The target was a bacterial acetyltransferase of the GNAT family.

Target sequence: MALIEAGTPVGILAHAEGRTVGWCSVAPRETYRKLSRQQDDTEAGIWSIVCFYVPKASRGSGLASALLDAAIDHAFANGARTIEAYPVDKASPSYRFMGFRNMFVARGFHEIGMAGSRRHVMRLER

Starting minibinder sequence: QEIEFSNSKSPKRPSLDFVEEVIEEMIKELEEEEKDDDDDDDIEFMLYALHQFYQAVLKALAQS

All structures and binding effects described here were predicted computationally rather than measured.

## Variant 1

Ser8→Thr + Gln55→Arg altered a loop and the second helix of the starting binder, which had no reliable placement on the target and thus no assignable contacts. The pair was predicted to weaken binding. The variant could not be placed either, leaving the cause unclear.

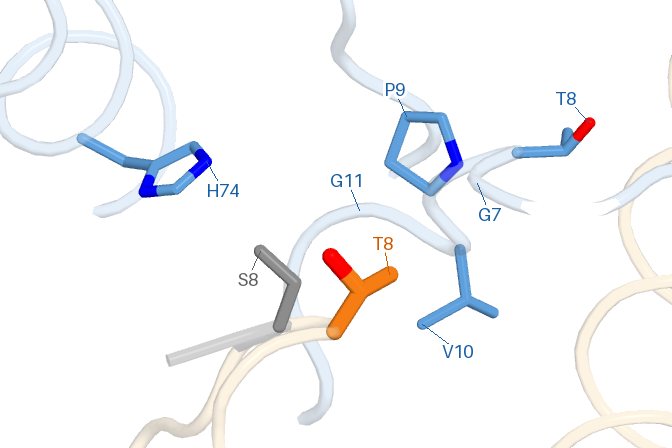
Ser8→Thr near target Thr8, Pro9 and Val10, with the old side chain gray, the new one orange and target residues blue. In every panel, a dashed line is a polar contact in that particular model; the text goes by what most predictions agree on, which may be fewer bonds.

## Variant 2

Glu29→Met + Gln52→Asn changed one residue in each helix of the starting design. The predicted effect was neutral, and neither was kept. Met29 found no consistent partner, while Asn52 only grazed target Thr8, suggesting that neither added useful packing.

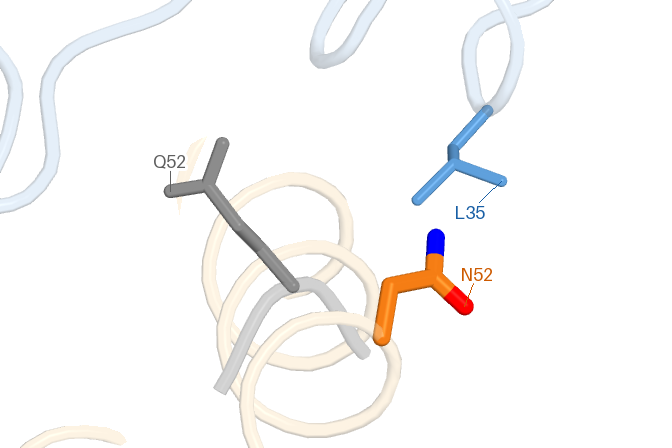
Gln52→Asn near target Leu35, with the old binder superimposed on the new pose.

## Variant 3

Glu2→Ser + Phe5→Leu removed a charge near the binder's amino terminus and an aromatic ring from its strand, neither with defined contacts. These substitutions were predicted to impair binding, although no dependable complex emerged to show why.

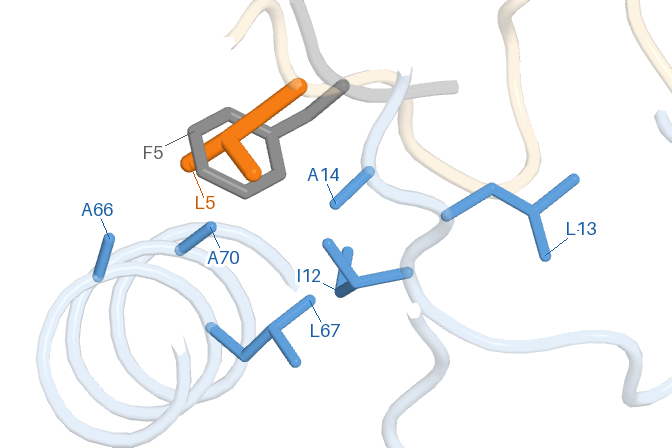
Phe5→Leu with target Ile12, Ala14, Ala66, Leu67 and Ala70.

## Variant 4

Arg13→Gln + Asp38→Asn replaced charges with amides in a loop and the second helix of the starting binder. The combination was predicted to be neutral and was set aside. Gln13 lay against target Leu3 and hydrogen-bonded to its backbone, without evident benefit, while Asn38 made no persistent contact.

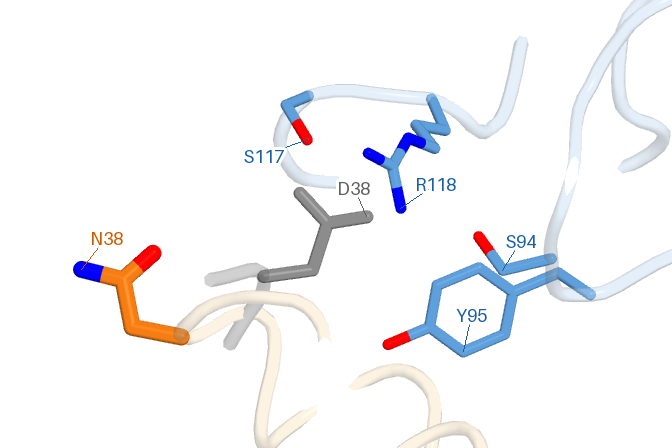
Asp38→Asn with target Ser94, Tyr95, Ser117 and Arg118.

## Variant 5

Val22→Glu + Ala62→Glu put an acidic residue into each helix of the still unplaced starting design. The predicted effect was negative. Exchanging nonpolar side chains for charges may have cost hydrophobic surface, but the variant's position was too uncertain to confirm this.

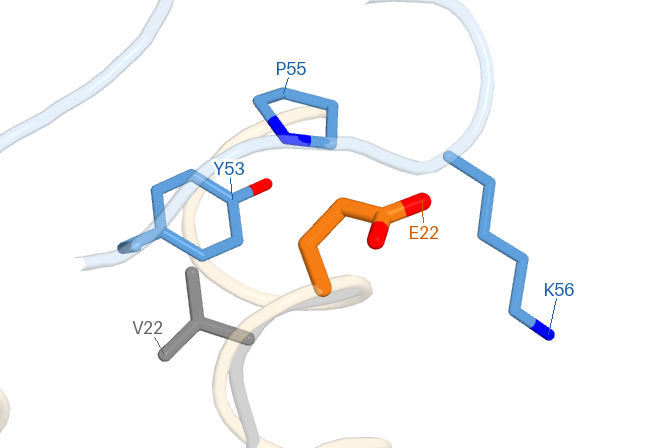
Val22→Glu near target Tyr53, Pro55 and Lys56, with the old binder superimposed on the new pose.

## Variant 6

Phe5→His + Lys9→Arg + Glu33→Asp made the starting binder's strand more polar while preserving two loop charges. Together they were predicted to diminish binding. Again, there were no trustworthy contacts, before or after, to explain the result.

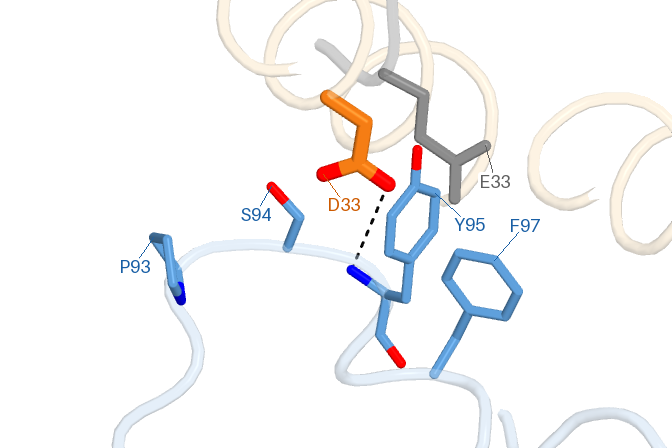
Glu33→Asp with target Pro93, Ser94, Tyr95 and Phe97.

## Variant 7

Lys12→Ile + Asp39→Thr removed two charges with no established partners, from a binder loop and the second helix. The pair was predicted to improve binding and gave the best design so far. The binder could now be placed, with Ile12 against target His15 and Thr39 brushing target Tyr95. The nonpolar contact may have helped, though neither substitution was tested alone.

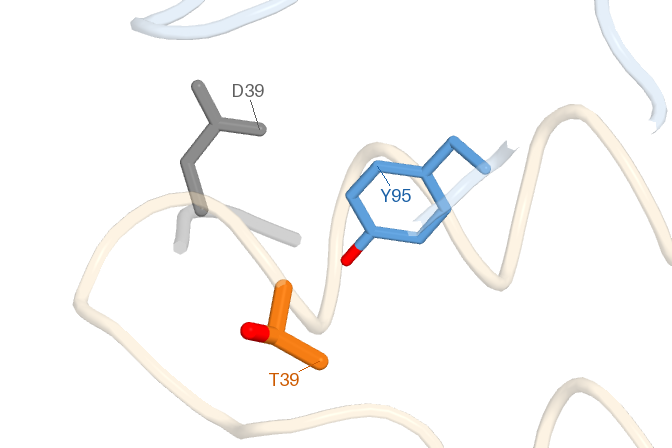
Asp39→Thr near target Tyr95, with the old binder superimposed on the new pose.

## Variant 8

Asp42→Glu + Tyr48→Gln altered the second helix. Asp42 had touched target Tyr95 and formed a salt bridge with Arg119, while Tyr48 had rested on target Thr31 and Tyr32. The substitutions were predicted to strengthen binding, and both were carried forward.

Glu42 additionally reached target Met98 and Arg118, pairing with both arginines. Gln48 packed against target Tyr32 and Arg33 and hydrogen-bonded to the backbone of Thr31 and Arg33. Elsewhere, binder Glu29 gained a salt bridge with target Arg59. The longer acid plausibly suited the basic patch, and the amide the exposed backbone.

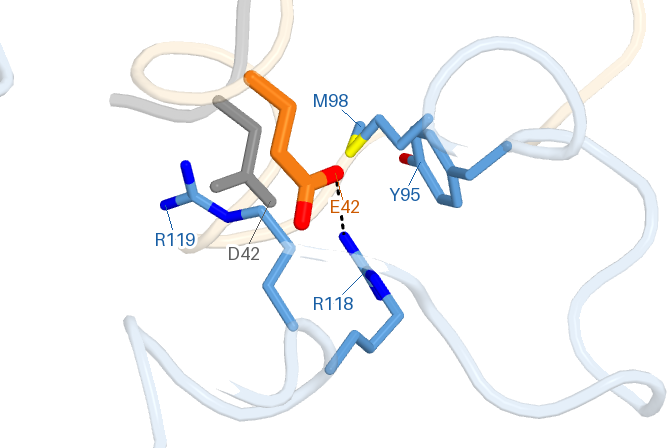
Asp42→Glu with target Tyr95, Met98, Arg118 and Arg119.

## Variant 9

Ala49→Val + Gln52→Leu made the second helix more hydrophobic. Ala49 had only skimmed a target patch including Trp23, Tyr32 and Val50, and Gln52 had leaned on target Thr31. This pair was predicted to boost binding greatly, and both substitutions were retained.

Val49 now packed against those three patch residues, while Leu52 spanned target Ile4, Thr8, Thr31, Tyr32 and Leu35. Binder Met26 also gained contact with target Tyr53. Better filling of a largely nonpolar surface probably outweighed the few contacts lost elsewhere.

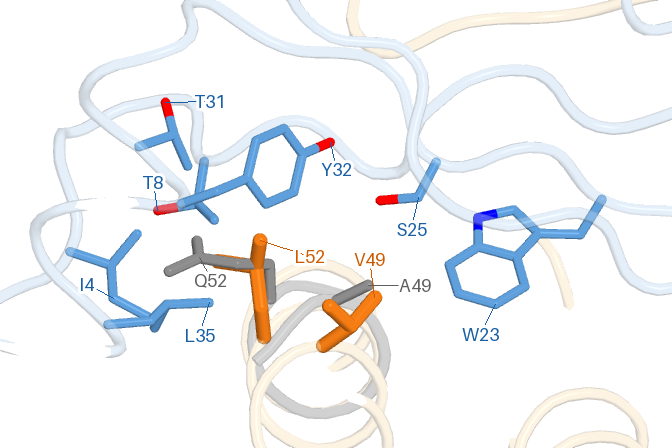
Ala49→Val + Gln52→Leu with target Ile4, Thr8, Trp23, Tyr32 and Leu35.

## Variant 10

Asp38→Gln + Leu52→Gln replaced an acid that touched target Tyr95 and hydrogen-bonded to Ser117, and withdrew the leucine from its newly acquired contacts. The predicted effect was strongly negative, and the binder no longer had a credible placement. Lost hydrophobic packing probably contributed, but earlier designs had docked with Gln52, so Asp38 may also have mattered.

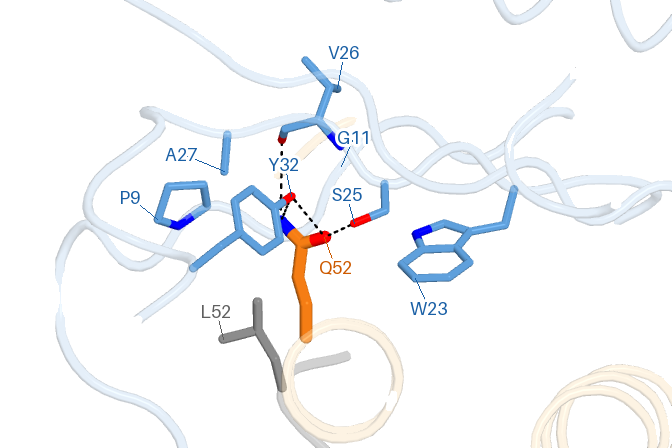
Leu52→Gln with target Pro9, Trp23, Ser25 and Tyr32.

## Variant 11

Glu2→Gln + Glu33→Tyr changed two loop residues in marginal contact with the target, at His15 to Glu17 and Pro93 to Arg96, respectively. The variant was predicted to be deleterious. Gln2 remained peripheral, whereas Tyr33 met target Ser94 and hydrogen-bonded to the Tyr95 backbone. These gains were perhaps offset as binder Glu42 left target Phe97 and binder Ser8 lost its hydrogen bond to the target's Val10 backbone.

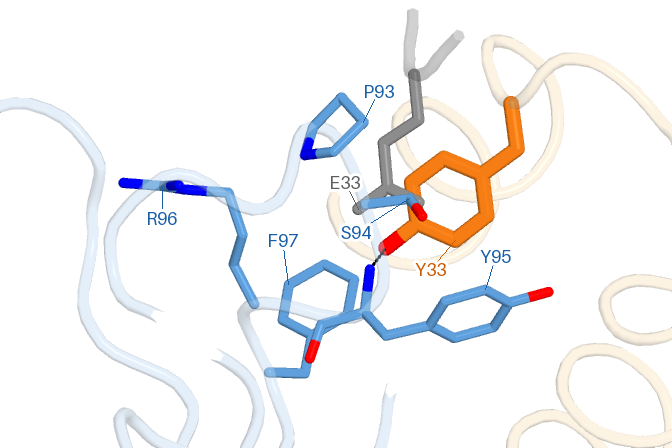
Glu33→Tyr with target Pro93 through Phe97.

## Variant 12

Ser6→Thr + Asn7→Asp + Glu25→Asp affected the strand, the following loop and the first helix. Ser6 had hydrogen-bonded to target His15 and paired backbones with Leu13, while Asn7 and Glu25 had touched target His74 and Tyr53, respectively. Predicted to be beneficial as a set, all three entered the best design so far.

Thr6 preserved both bonds and added packing on target His15, presumably through its methyl group. Asp7 and Asp25 each kept their partner and gained a hydrogen bond to it. Any of these refinements could have accounted for the gain.

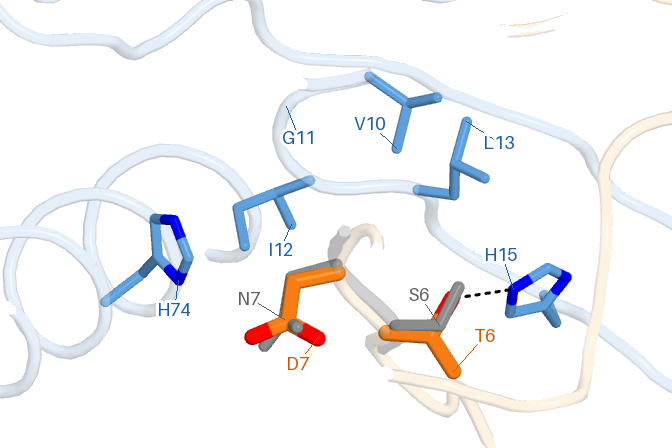
Ser6→Thr + Asn7→Asp with target Leu13, His15 and His74.

## Variant 13

Ser8→Thr + Glu44→Arg enlarged a loop residue lying loosely by target Pro9 to Gly11 and reversed a second-helix charge paired with target Lys34. The changes were predicted to weaken binding. Thr8 gained packing on target Ile4 and Val10, but Arg44 had no stable partner, and binder Gln48 lost its hold on target Tyr32 and Arg33. Replacing a salt bridge with like charges was the likelier cause.

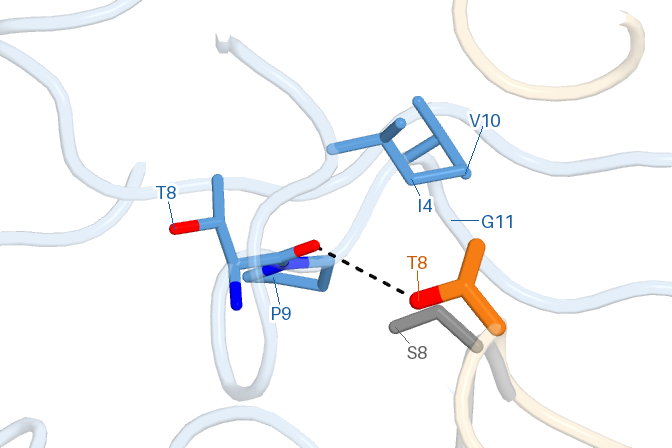
Ser8→Thr with target Ile4, Pro9, Val10 and Gly11.

## Variant 14

Glu2→Tyr + Met26→Phe introduced rings at the peripheral amino terminus and in the first helix, where Met26 had nestled against target Cys51, Tyr53 and Phe97. They were predicted to impair binding severely. Tyr2 scarcely engaged the target, and Phe26 kept the aromatic partners but lost Cys51. Binder Asp38 also lost its salt bridge to target Arg118, suggesting that a rigid ring in place of flexible methionine had shifted the helices.

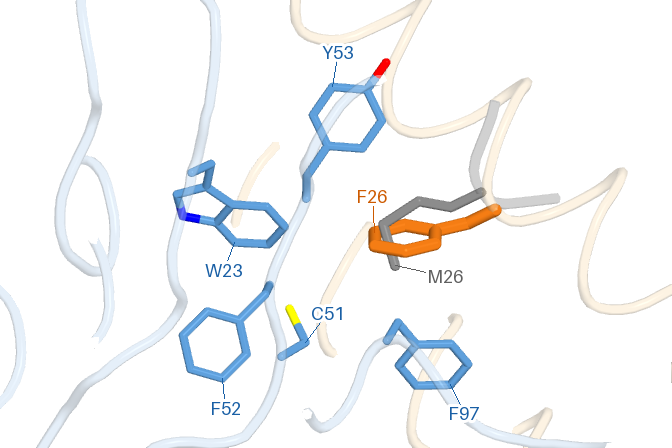
Met26→Phe with target Trp23, Cys51, Tyr53 and Phe97.

## Variant 15

Glu2→Thr + Val22→Tyr changed the same peripheral residue and a first-helix valine seated on target Trp23 and Tyr53. A large negative effect was predicted. Thr2 stayed marginal and Tyr22 kept both neighbors, but binder Glu21 lost its hydrogen bond to target Tyr53, and binder Met26 separated from target Cys51 and Tyr53. Tyrosine was probably too bulky for this site.

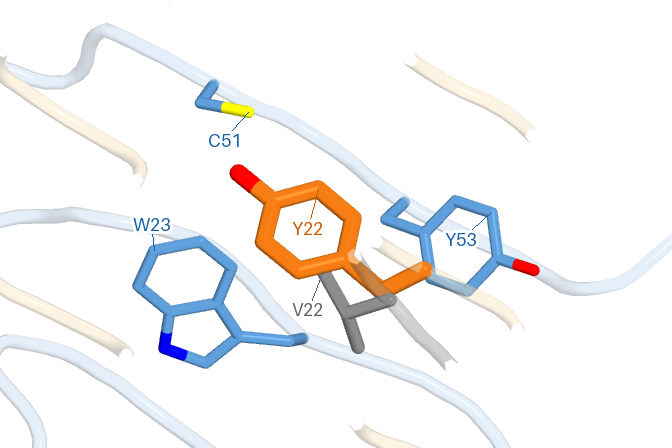
Val22→Tyr with target Trp23, Cys51 and Tyr53.

## Variant 16

Phe18→Ile + Glu42→Gln involved both helices. Phe18 had covered target Leu13, Thr20 to Trp23, and Tyr53. Glu42 had contacted target Ser94, Tyr95 and Phe97, hydrogen-bonding with Tyr95. The pair was predicted to diminish binding. Ile18 reached only target Thr20, and Gln42 touched target Tyr95 and Arg119 without those hydrogen bonds. Losing the broad ring, the acid or both could explain the decline.

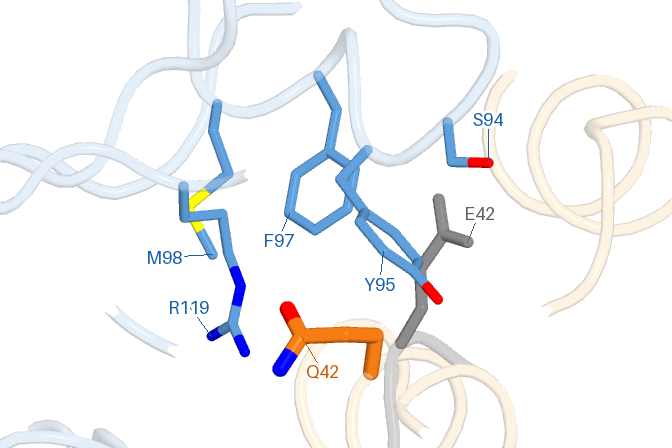
Glu42→Gln with target Ser94, Tyr95, Phe97 and Arg119.

## Variant 17

Glu4→Ile + Asp7→Pro replaced a strand residue whose backbone paired with target His15 and the loop residue hydrogen-bonded to target His74. The predicted effect was negative. Ile4 preserved the pairing, which needs no particular side chain, whereas Pro7 made only glancing contact with target Ile12 and His74. Binder Lys9 also lost its hydrogen bond to target Asn78, so proline may have both removed a polar contact and distorted the loop.

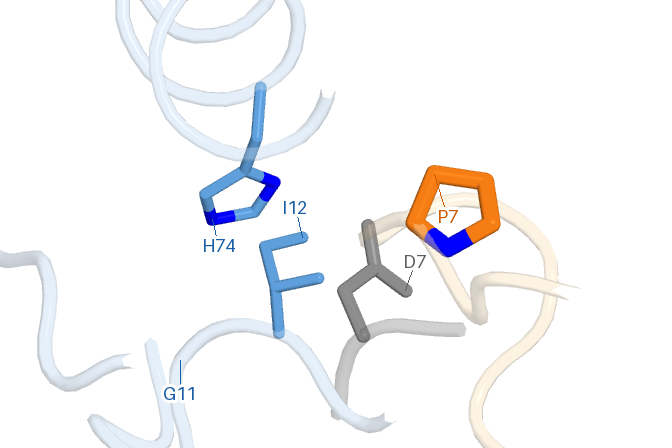
Asp7→Pro with target Gly11, Ile12 and His74.

## Variant 18

Glu33→Asn + Phe45→Tyr altered the loop residue bordering target Pro93 to Arg96 and a second-helix ring surrounded by target Tyr32, Leu35, Val50, Phe97 and Met98. The combination was predicted to be highly deleterious. Asn33 touched target Ser94, while Tyr45 lost target Leu35 and Phe97, and binder Glu29 no longer paired with target Arg59. The largely nonpolar pocket probably accommodated the added hydroxyl poorly.

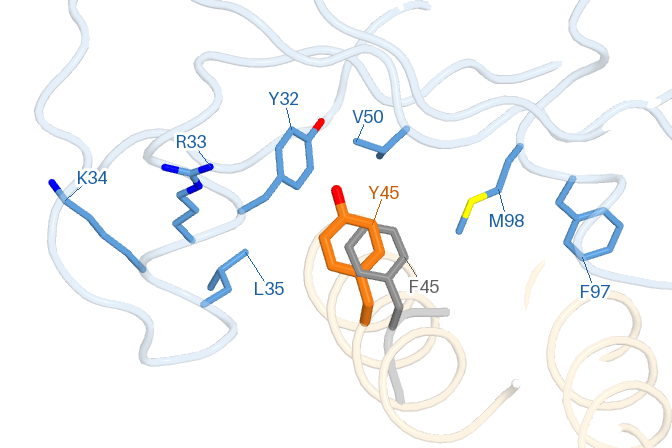
Phe45→Tyr with target Tyr32, Leu35, Val50, Phe97 and Met98.

## The resulting design

Variant 12 was the best design overall. It accumulated Ser6→Thr + Asn7→Asp + Lys12→Ile + Glu25→Asp + Asp39→Thr + Asp42→Glu + Tyr48→Gln + Ala49→Val + Gln52→Leu, which together were predicted to strengthen binding greatly over the start and gave a confidently modeled interface.

Final sequence: QEIEFTDSKSPIRPSLDFVEEVIEDMIKELEEEEKDDDTDDEIEFMLQVLHLFYQAVLKALAQS

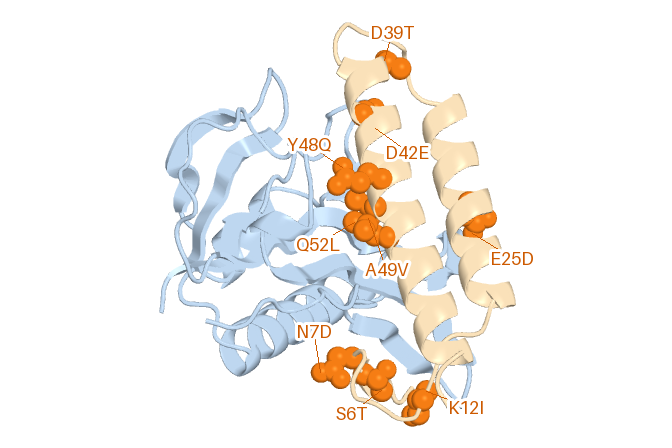
The final complex, with the target pale blue, the binder pale orange and side chains differing from the start as orange spheres.

The predictions favored a binder with a closely fitted hydrophobic face over target Trp23, Tyr32, Val50, Tyr53 and Phe97. It comprised phenylalanines at binder positions 18 and 45, compact valines at 22 and 49, flexible methionine at 26 and leucine at 52, supported by Phe53. Alongside, the binder's strand paired with target Leu13 and His15, with Phe5 on a nonpolar patch and Thr6 against the histidine.

Around this core, the models favored short acids at binder positions 7 and 25 for hydrogen bonding, an amide at 48 for the target backbone, and glutamate at 42 beside target Tyr95. Acids at binder positions 29, 38 and 44 complemented target Arg59, Arg118 and Lys34, respectively. Because substitutions were always combined, individual preferences remained inferences. With that caveat, the predictions argued against aromatic bulk at binder positions 22 and 26, added polarity at 45 and 52, a smaller residue at 18, proline at 7 and a positive charge at 44.